The target is an Apple domain-containing protein from Trichuris, possibly a single domain of it: MHRSTLLFIILQMLHWSLRIYAESQITYSKGSENVYYDIIYDDSCPNGWKSNAVRDYMFIGRRAKLVVVETLEACLRQCYTTPTCKSVNIFRLRKPKTAKSSPARVKCFLNESSQYDKPEMLVPLTGAVYYDNIHCTSANESI

The starting binder is a nanobody (VHH) of 113 residues: DVQLQASGGGSVQAGGSLRLSCVASQNLDDDWVLGWYRQVPGSQRERVALIFDDNTSYAGSVEGRFTISRDNAKNSIYLQMNNLKPEDSAVYYCRAQGFTDYWGQGTQVTVSS

The two are predicted to dock like this:
């Protein structure tokens, strides 16, 4: 009879249960109407850039990089190709009076962490959009 | 390297006003996220107000009473604090968040009842 095997299984189940309990204490983000899933298509990601977004919020944590790009897609691509990037803040810049025919450029803040690492760092700021979980999937990869 | 010098703190009775100033050693253009934070002993610093370009954000406890502003010509950010309450007593720190974070040295605000 394997009494020590049964005790080991019980201890593993208790350990696993305590880990699940500790993780269930994670606080959800506020402002559920501002949270959405986004898919954005461009030539570099034909199946679409998939991400979670939070409108009118900014992550004020440590920044890896600040760039000005022409489009939202370019910002997501910058994060995807930057190894330390986990999330982005996006602001649309005001158009100069002389450039009324083109879309406003995008100021792109590449963050080294996300709301899942530091939820208290995601704060309201009208005009900002926060993106995390940015990825590009091929037809051969899991969703 | 950016240096930030905070000033304008002091003692005031409840219902009063103060204006905090923060002067940067170099140009604060539209790429900086600027803000004011406060800390009471034994607590973490908390966000009071942010400004980025023309966009502002306030903690709920100060909204309608405090106003953040900037003057790019003077490399300065300000916090106008009206209708002050004893709960507003703290050390106030300015922050400039560019590629790295810079903090001012803090200025004490004390509100008596």
């Amino acid at each position: 009879m394997h009494r020590s095997t049964l005790l080991f299984i019980i201890l593993q189940m208790l350990h696993w249960s305590l880990r699940i309990y500790a993780e269930s204490q994670i606080t959800y983000s506020k402002g559920s109407e501002n949270v959405y899933y986004d898919i954005i298509y461009d030539d570099s990601c034909p199946n679409g850039w998939k991400s979670n977004a939070v409108r009118d919020y900014m992550f004020i944590g440590r920044r890896a990089k600040l760039v000005v790009v022409e489009t939202l897609e370019a910002c997501l691509r910058q994060c995807y190709t930057t190894p330390t990037c986990k999330s982005v803040n996006i602001f649309r810049l005001r158009k100069p009076k002389t450039a009324k025919s083109s879309p406003a450029r995008v100021k792109c803040f590449l963050n080294e962490s996300s709301q899942y690492d530091k939820p208290e760092m995601l704060v309201p700021l009208t005009g900002a959009v926060y993106y995390d979980n940015i990825h590009c999937t091929s037809a051969n990869e899991s969703i | 390297d950016v240096q930030l010098q905070a000033s304008g703190g002091g003692s005031v009775q409840a219902g009063g006003s103060l204006r905090l100033s923060c002067v940067a050693s170099q140009n604060l253009d539209d790429d900086w996220v600027l803000g004011w934070y406060r800390q009471v002993p034994g607590s973490q610093r908390e966000r009071v107000a942010l400004i980025f370009d023309d966009n502002t954000s306030y903690a709920g406890s100060v909204e309608g009473r405090f106003t953040i502003s900037r003057d790019n010509a003077k490399n300065s950010i300000y916090l106008q604090m009206n209708n002050l309450k004893p709960e507003d007593s703290a050390v106030y720190y300015c922050r400039a968040q560019g590629f790295t974070d810079y903090w001012g040295q803090g200025t004490q605000v004390t509100v008596s009842s």

The site combines target strand residues, including Met58, Leu66, Phe91, Lys107 and Phe109, with the Ile60 to Arg63 loop, Arg94 and the stretch from Val123 to Gly127. It offers hydrophobic side chains, positive charges and exposed backbone. Numbering is sequential along each chain and follows no antibody scheme. All structures and binding outcomes here are computed, and none has been tested experimentally. Each round alters the incumbent, the best binder so far, and is compared with it.

Round 1 puts glycine in place of Phe99, a CDR3 residue that rests against the target's Lys65. The predicted binding outlook is likely neutral, so the incumbent stays. Gly99 only brushes the target's Arg63 and Leu66. Removing the whole side chain costs nothing evident, which suggests that the ring contributes little here.

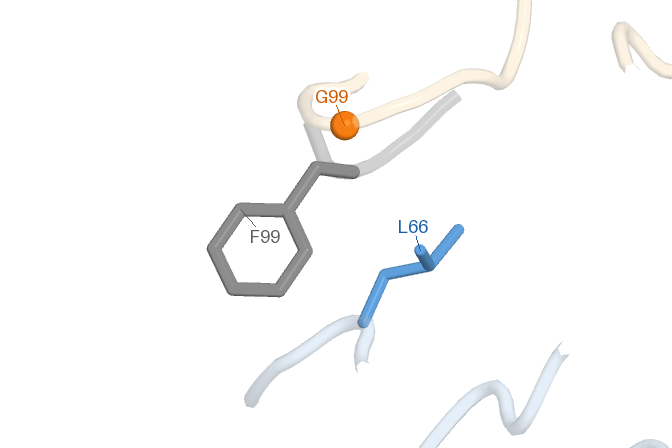
Glycine in place of Phe99 near target Leu66, with the old binder laid onto the new pose, the old side chain gray, the new residue orange and the target blue. Throughout, dashed lines are the polar contacts of just the one model drawn; the text goes by what most predictions agree on, which may be fewer bonds.

Round 2 puts aspartate in place of Phe52 and valine in place of Thr56, both in CDR2. Phe52 lies against the target's Phe91, Lys107 and Phe109, while Thr56 grazes its Leu125 and Thr126. After these substitutions, predicted affinity is lower, and both are dropped. The variant has no reliable pose from which to read contacts. A charge in an aromatic patch is a plausible cause, but this round cannot separate the two changes.

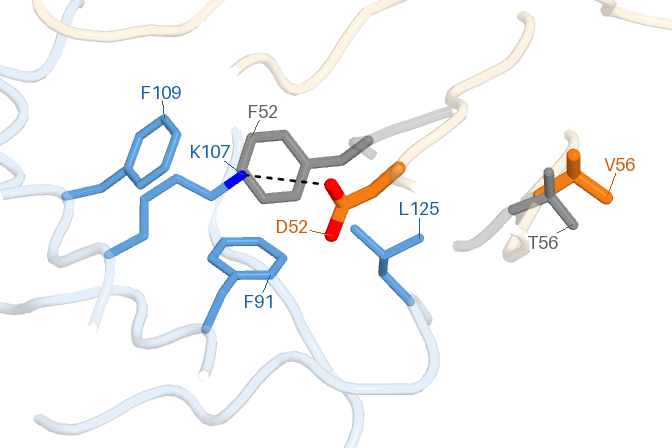
Aspartate in place of Phe52 and valine in place of Thr56, with target Phe91, Lys107, Phe109 and Leu125.

Round 3 tries alanine in place of Phe99, again removing the ring that meets the target's Lys65. Given this substitution, binding is expected to be essentially unaltered, and the incumbent stands. Ala99 makes only glancing contact with the target's Arg63. As with glycine, the position appears to manage without a large side chain.

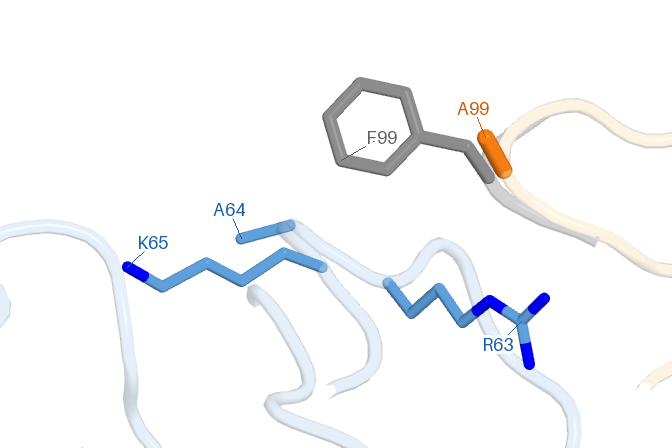
Alanine in place of Phe99, with target Arg63, Ala64 and Lys65.

Round 4 puts valine in place of Phe52 and threonine in place of Asn55. Phe52 covers the target's aromatic patch, and Asn55, also in CDR2, sits against its Leu125 and Thr126. Where these substitutions are made, predicted affinity is preserved, and neither is adopted. Val52 touches the target's Phe91 and Leu125 but misses Lys107 and Phe109, and Thr55 keeps the Leu125 contact. A smaller hydrophobic residue seems adequate at 52, at least alongside Thr55.

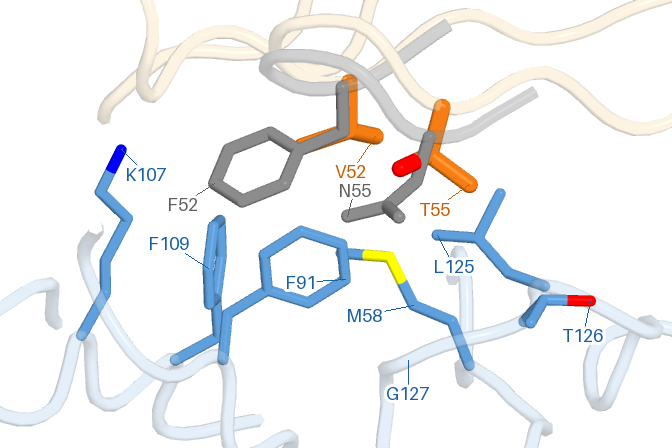
Valine in place of Phe52 and threonine in place of Asn55, with target Met58, Phe91, Lys107, Phe109 and Leu125 to Gly127.

Round 5 puts serine in place of Gly98, whose backbone in CDR3 hydrogen bonds to the target's Arg63. With serine introduced, the prediction is steady binding, and the incumbent remains. Ser98 loses the bond and just skims the target's Arg63 and Leu66, so that bond is probably not essential.

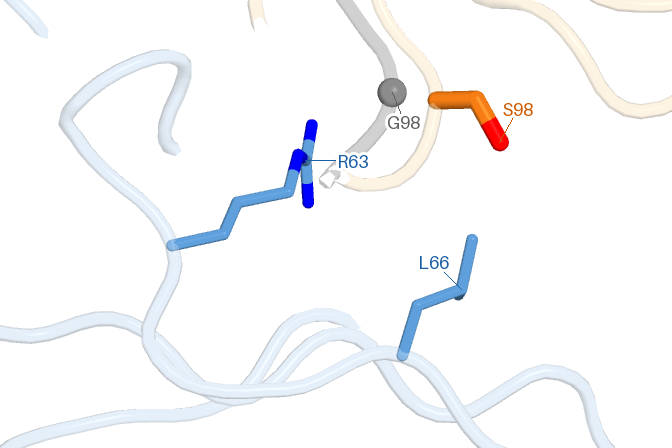
Serine in place of Gly98, with target Arg63 and Leu66.

Round 6 makes a single substitution, aspartate in place of Phe52, the residue lying on the target's Phe91, Lys107 and Phe109. The predicted outlook is likely negative, and Phe52 stays. Again no dependable pose emerges, so aspartate alone is enough to account for the loss in round 2. A carboxylate is costly to strip of water, and the nearby target Lys107 apparently cannot repay that cost on such a hydrophobic surface.

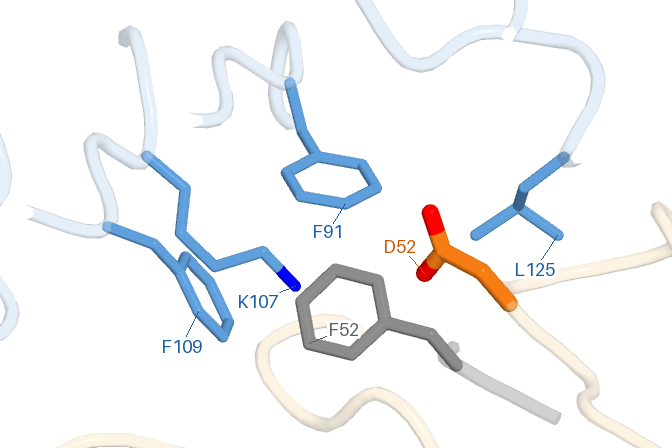
Aspartate in place of Phe52, with target Phe91, Lys107, Phe109 and Leu125.

Round 7 puts alanine in place of Gly98, the backbone partner of the target's Arg63. After this substitution, computed affinity is about the same, and the incumbent is unchanged. Ala98 retains the hydrogen bond. Together with serine, this suggests that the position has room for a side chain and does not depend on glycine's flexibility.

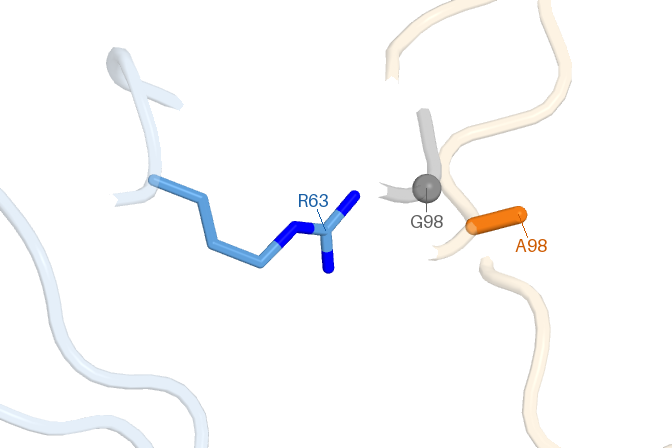
Alanine in place of Gly98, with target Arg63.

Round 8 puts proline in place of Val33 and aspartate in place of Gly98. Val33, in CDR1, nestles against the target's Met58 and Phe109, and Gly98 bonds to its Arg63. Given this pair, binding is expected to be diminished, and the variant is set aside. Pro33 meets the target's Phe91 instead, and Asp98 forms a salt bridge with its Lys107. Meanwhile binder Asp54 loses its salt bridge to target Arg94, and binder Ser57 leaves target Leu125. These scattered changes suggest a shifted pose, though neither substitution can be singled out here.

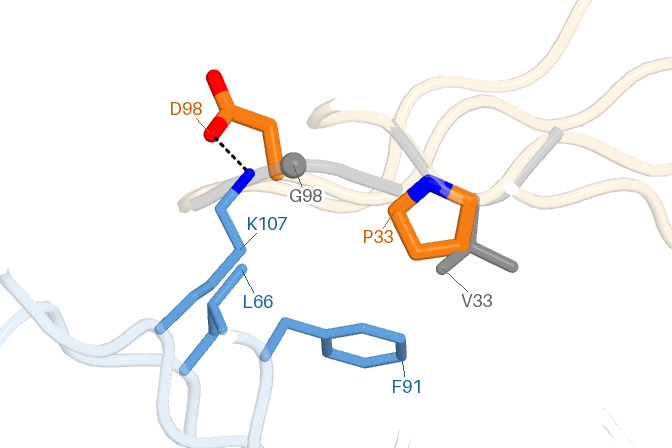
Proline in place of Val33 and aspartate in place of Gly98, with the old binder laid onto the new pose beside target Leu66, Phe91 and Lys107.

Round 9 puts leucine in place of Asn55, which contacts the target's Leu125 and Thr126. Where this substitution is made, predicted affinity climbs, and the variant becomes the incumbent. Leu55 lies against the target's Phe91 and Leu125, a surface that probably suits hydrocarbon better than a short amide.

The rest of the interface adjusts too. The binder's Asp31 gains a backbone hydrogen bond to target Arg63, its Phe99 settles against that arginine, and its Leu50 reaches target Ile60. Binder Val33 leaves target Phe109, and binder Gly98 gives up its hydrogen bond. Some of the gain may come from this reseating.

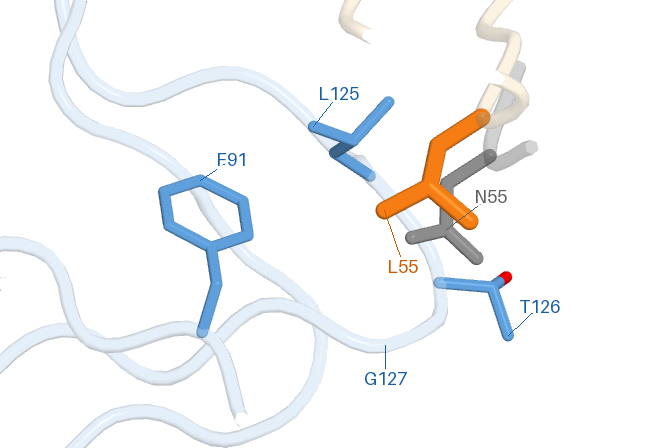
Leucine in place of Asn55, with target Phe91, Leu125, Thr126 and Gly127.

Round 10 puts arginine in place of Leu55 and aspartate in place of Gly98. Leu55 contacts the target's Phe91 and Leu125, while Gly98 now scarcely reaches its Arg63. With both introduced, the prediction is tighter binding, and both pass into the new incumbent. Arg55 keeps leucine's contacts, presumably through its long carbon stem, and adds a hydrogen bond to the backbone of target Thr126. Asp98 restores the backbone bond to target Arg63, and its negative charge may suit this basic neighborhood. Binder Arg95 also gains a bond to the backbone of target Ile60, while binder Gln97 stops packing against that residue. The credit belongs to the pair.

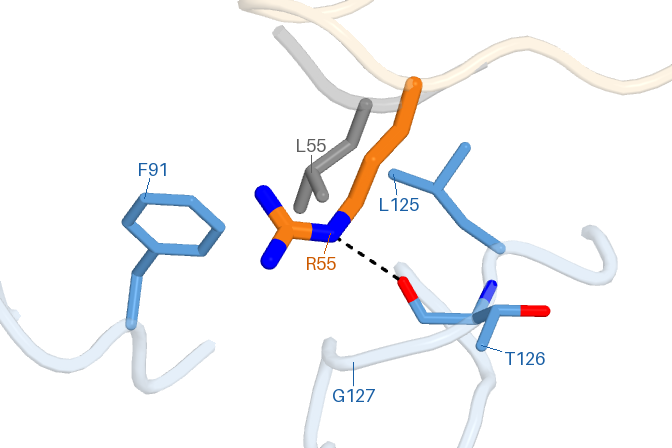
Arginine in place of Leu55, with target Phe91, Leu125, Thr126 and Gly127.

Round 11 puts isoleucine in place of Arg55 and alanine in place of Ser57. Arg55 rests on the target's Phe91 and Leu125 and bonds to its Thr126 backbone, and Ser57, in CDR2, bonds to its Pro124 backbone. The predicted outlook is strongly negative, so the incumbent stays. No trustworthy pose is found. Both side chains lose the ability to hydrogen bond, and isoleucine may fit poorly, but without contacts or single substitutions the cause remains open.

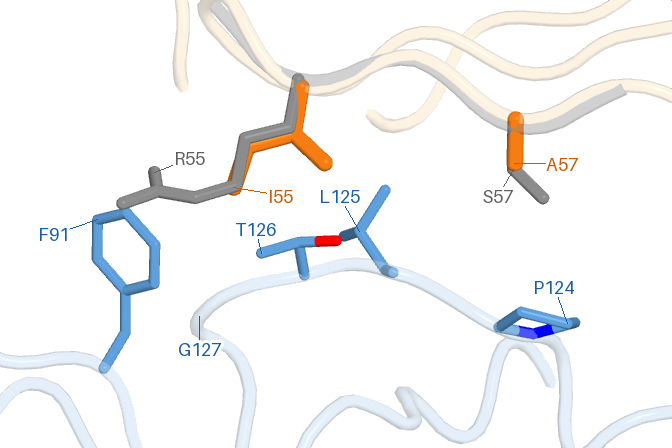
Isoleucine in place of Arg55 and alanine in place of Ser57, laid onto the earlier design's pose, with target Phe91 and Pro124 to Gly127.

Round 12 puts glutamate in place of both Ser57 and Asp101. Ser57 bonds to the backbone of the target's Pro124, and Asp101, in CDR3, has no consistent contact. After these substitutions, predicted affinity is higher, and this variant takes over as incumbent. Glu57 trades the hydrogen bond for packing against target Pro124, while Glu101 just reaches target Met121. Binder Phe99 gains a backbone-to-backbone hydrogen bond with target Arg63. Longer side chains and closer backbone pairing may both help, but neither glutamate is tested alone. Serine's bond is evidently dispensable in this setting.

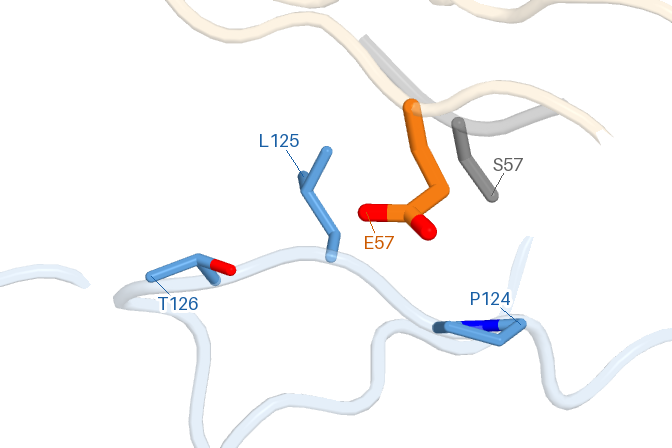
Glutamate in place of Ser57, with target Pro124, Leu125 and Thr126.

Round 13 puts asparagine in place of Asp54 and leucine in place of Arg55. Asp54, in CDR2, forms a salt bridge with the target's Arg94, and Arg55 engages its Phe91, Leu125 and Thr126. Given these substitutions, binding is expected to be largely unaltered, and the incumbent holds. Asn54 hardly touches target Arg94, and Leu55 lies on target Leu125 and Gly127. Binder Glu57 picks up a bond to the target's Thr126 backbone, and binder Leu50 moves from target Ile60 to Leu125. Either the salt bridge matters little or these new contacts compensate.

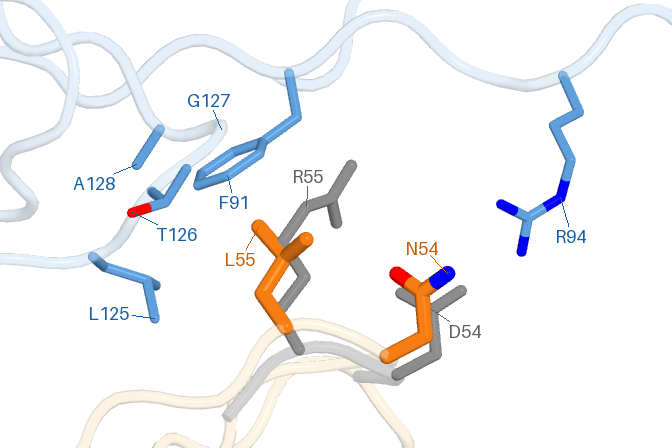
Asparagine in place of Asp54 and leucine in place of Arg55, with target Phe91, Arg94 and Leu125 to Ala128.

Round 14 puts asparagine in place of Gln97, a CDR3 residue that in this incumbent leans on the target's Ile60 and bonds to its Gly61 backbone. Where this substitution is made, predicted affinity slips, and Gln97 is retained. Asn97 keeps the hydrogen bond but loses the Ile60 contact. The amide is the same, so glutamine's extra methylene probably provides the reach to do both jobs.

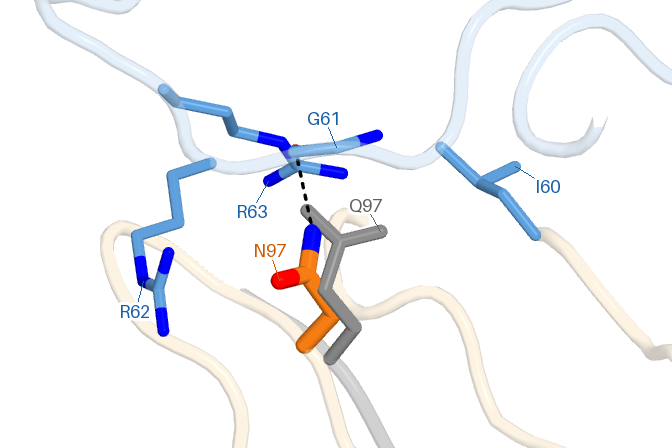
Asparagine in place of Gln97, with target Ile60, Gly61, Arg62 and Arg63.

Round 15 puts proline in place of Val33, which now sits against the target's Met58 and Ile60. With proline introduced, the prediction is much looser binding, and the substitution is discarded. Pro33 touches only Ile60, and binder Leu50 loses its own contact with that target residue. Proline constrains the backbone and lacks an amide hydrogen, so it may distort this hydrophobic cluster. It is also the likelier culprit in round 8, since Asp98 is part of a later improvement.

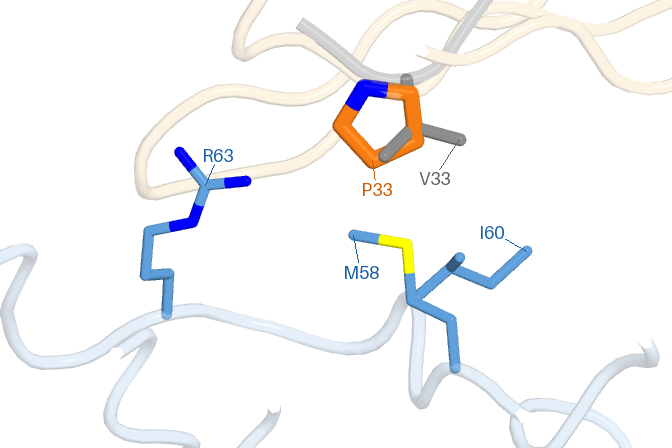
Proline in place of Val33, with target Met58, Ile60 and Arg63.

Round 16 puts leucine alone in place of Arg55, which contacts the target's Phe91 and Leu125 and bonds to its Thr126 backbone. The predicted outlook is likely neutral, and the incumbent keeps Arg55. Leu55 rests on target Leu125 and Gly127, and binder Leu50 gains a contact with Leu125. Arginine's charge and hydrogen bond thus seem optional. This hints that Asp98 matters in round 10, although the surrounding sequence has since changed.

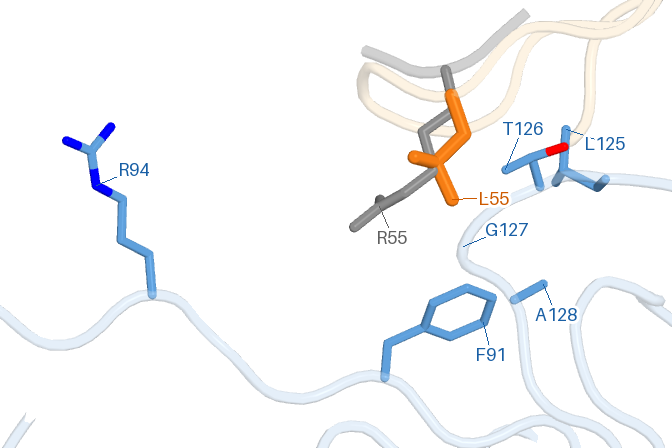
Leucine in place of Arg55, with target Phe91, Arg94 and Leu125 to Ala128.

The best design overall is the incumbent from round 12: DVQLQASGGGSVQAGGSLRLSCVASQNLDDDWVLGWYRQVPGSQRERVALIFDDRTEYAGSVEGRFTISRDNAKNSIYLQMNNLKPEDSAVYYCRAQDFTEYWGQGTQVTVSS

It differs from the start by Arg55, Glu57, Asp98 and Glu101. Its predicted binding is far better, and its interface is modelled with confidence.

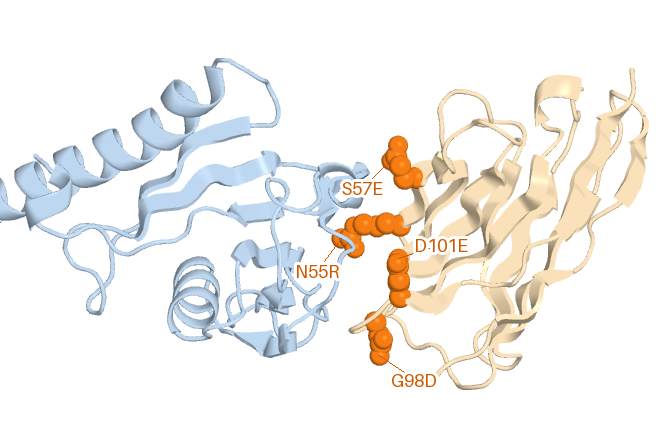
The whole final complex, with the target pale blue, the binder pale orange and the side chains that differ from the start as orange spheres.

For this target, the predictions favor a hydrophobic center bordered by backbone hydrogen bonds. Binder Val33 and Leu50 cover target Ile60, with Val33 also on Met58, while binder Phe52 spans target Met58, Phe91, Phe109 and Leu125. Position 52 wants a nonpolar side chain, and valine passes when paired with Thr55. Position 55 favors leucine or arginine, either of which lays carbon against target Leu125.

Along the target's Ile60 to Arg63 loop, the predictions favor glutamine at binder position 97, with binder Arg95 bonding to the loop's backbone and the backbones of binder Asp31, Asp98 and Phe99 engaging Arg63. Asp98, Glu57 and Glu101 are worth keeping, though each is supported only as part of a pair. Binder Asp31 with target Lys107, and binder Arg47 with target Val123, are contacts whose importance goes untested. The Asp54 salt bridge appears negotiable, as does side-chain size at 98 and 99 in the starting design. The substitutions to avoid are proline at 33, aspartate at 52, asparagine at 97, and isoleucine at 55 combined with alanine at 57.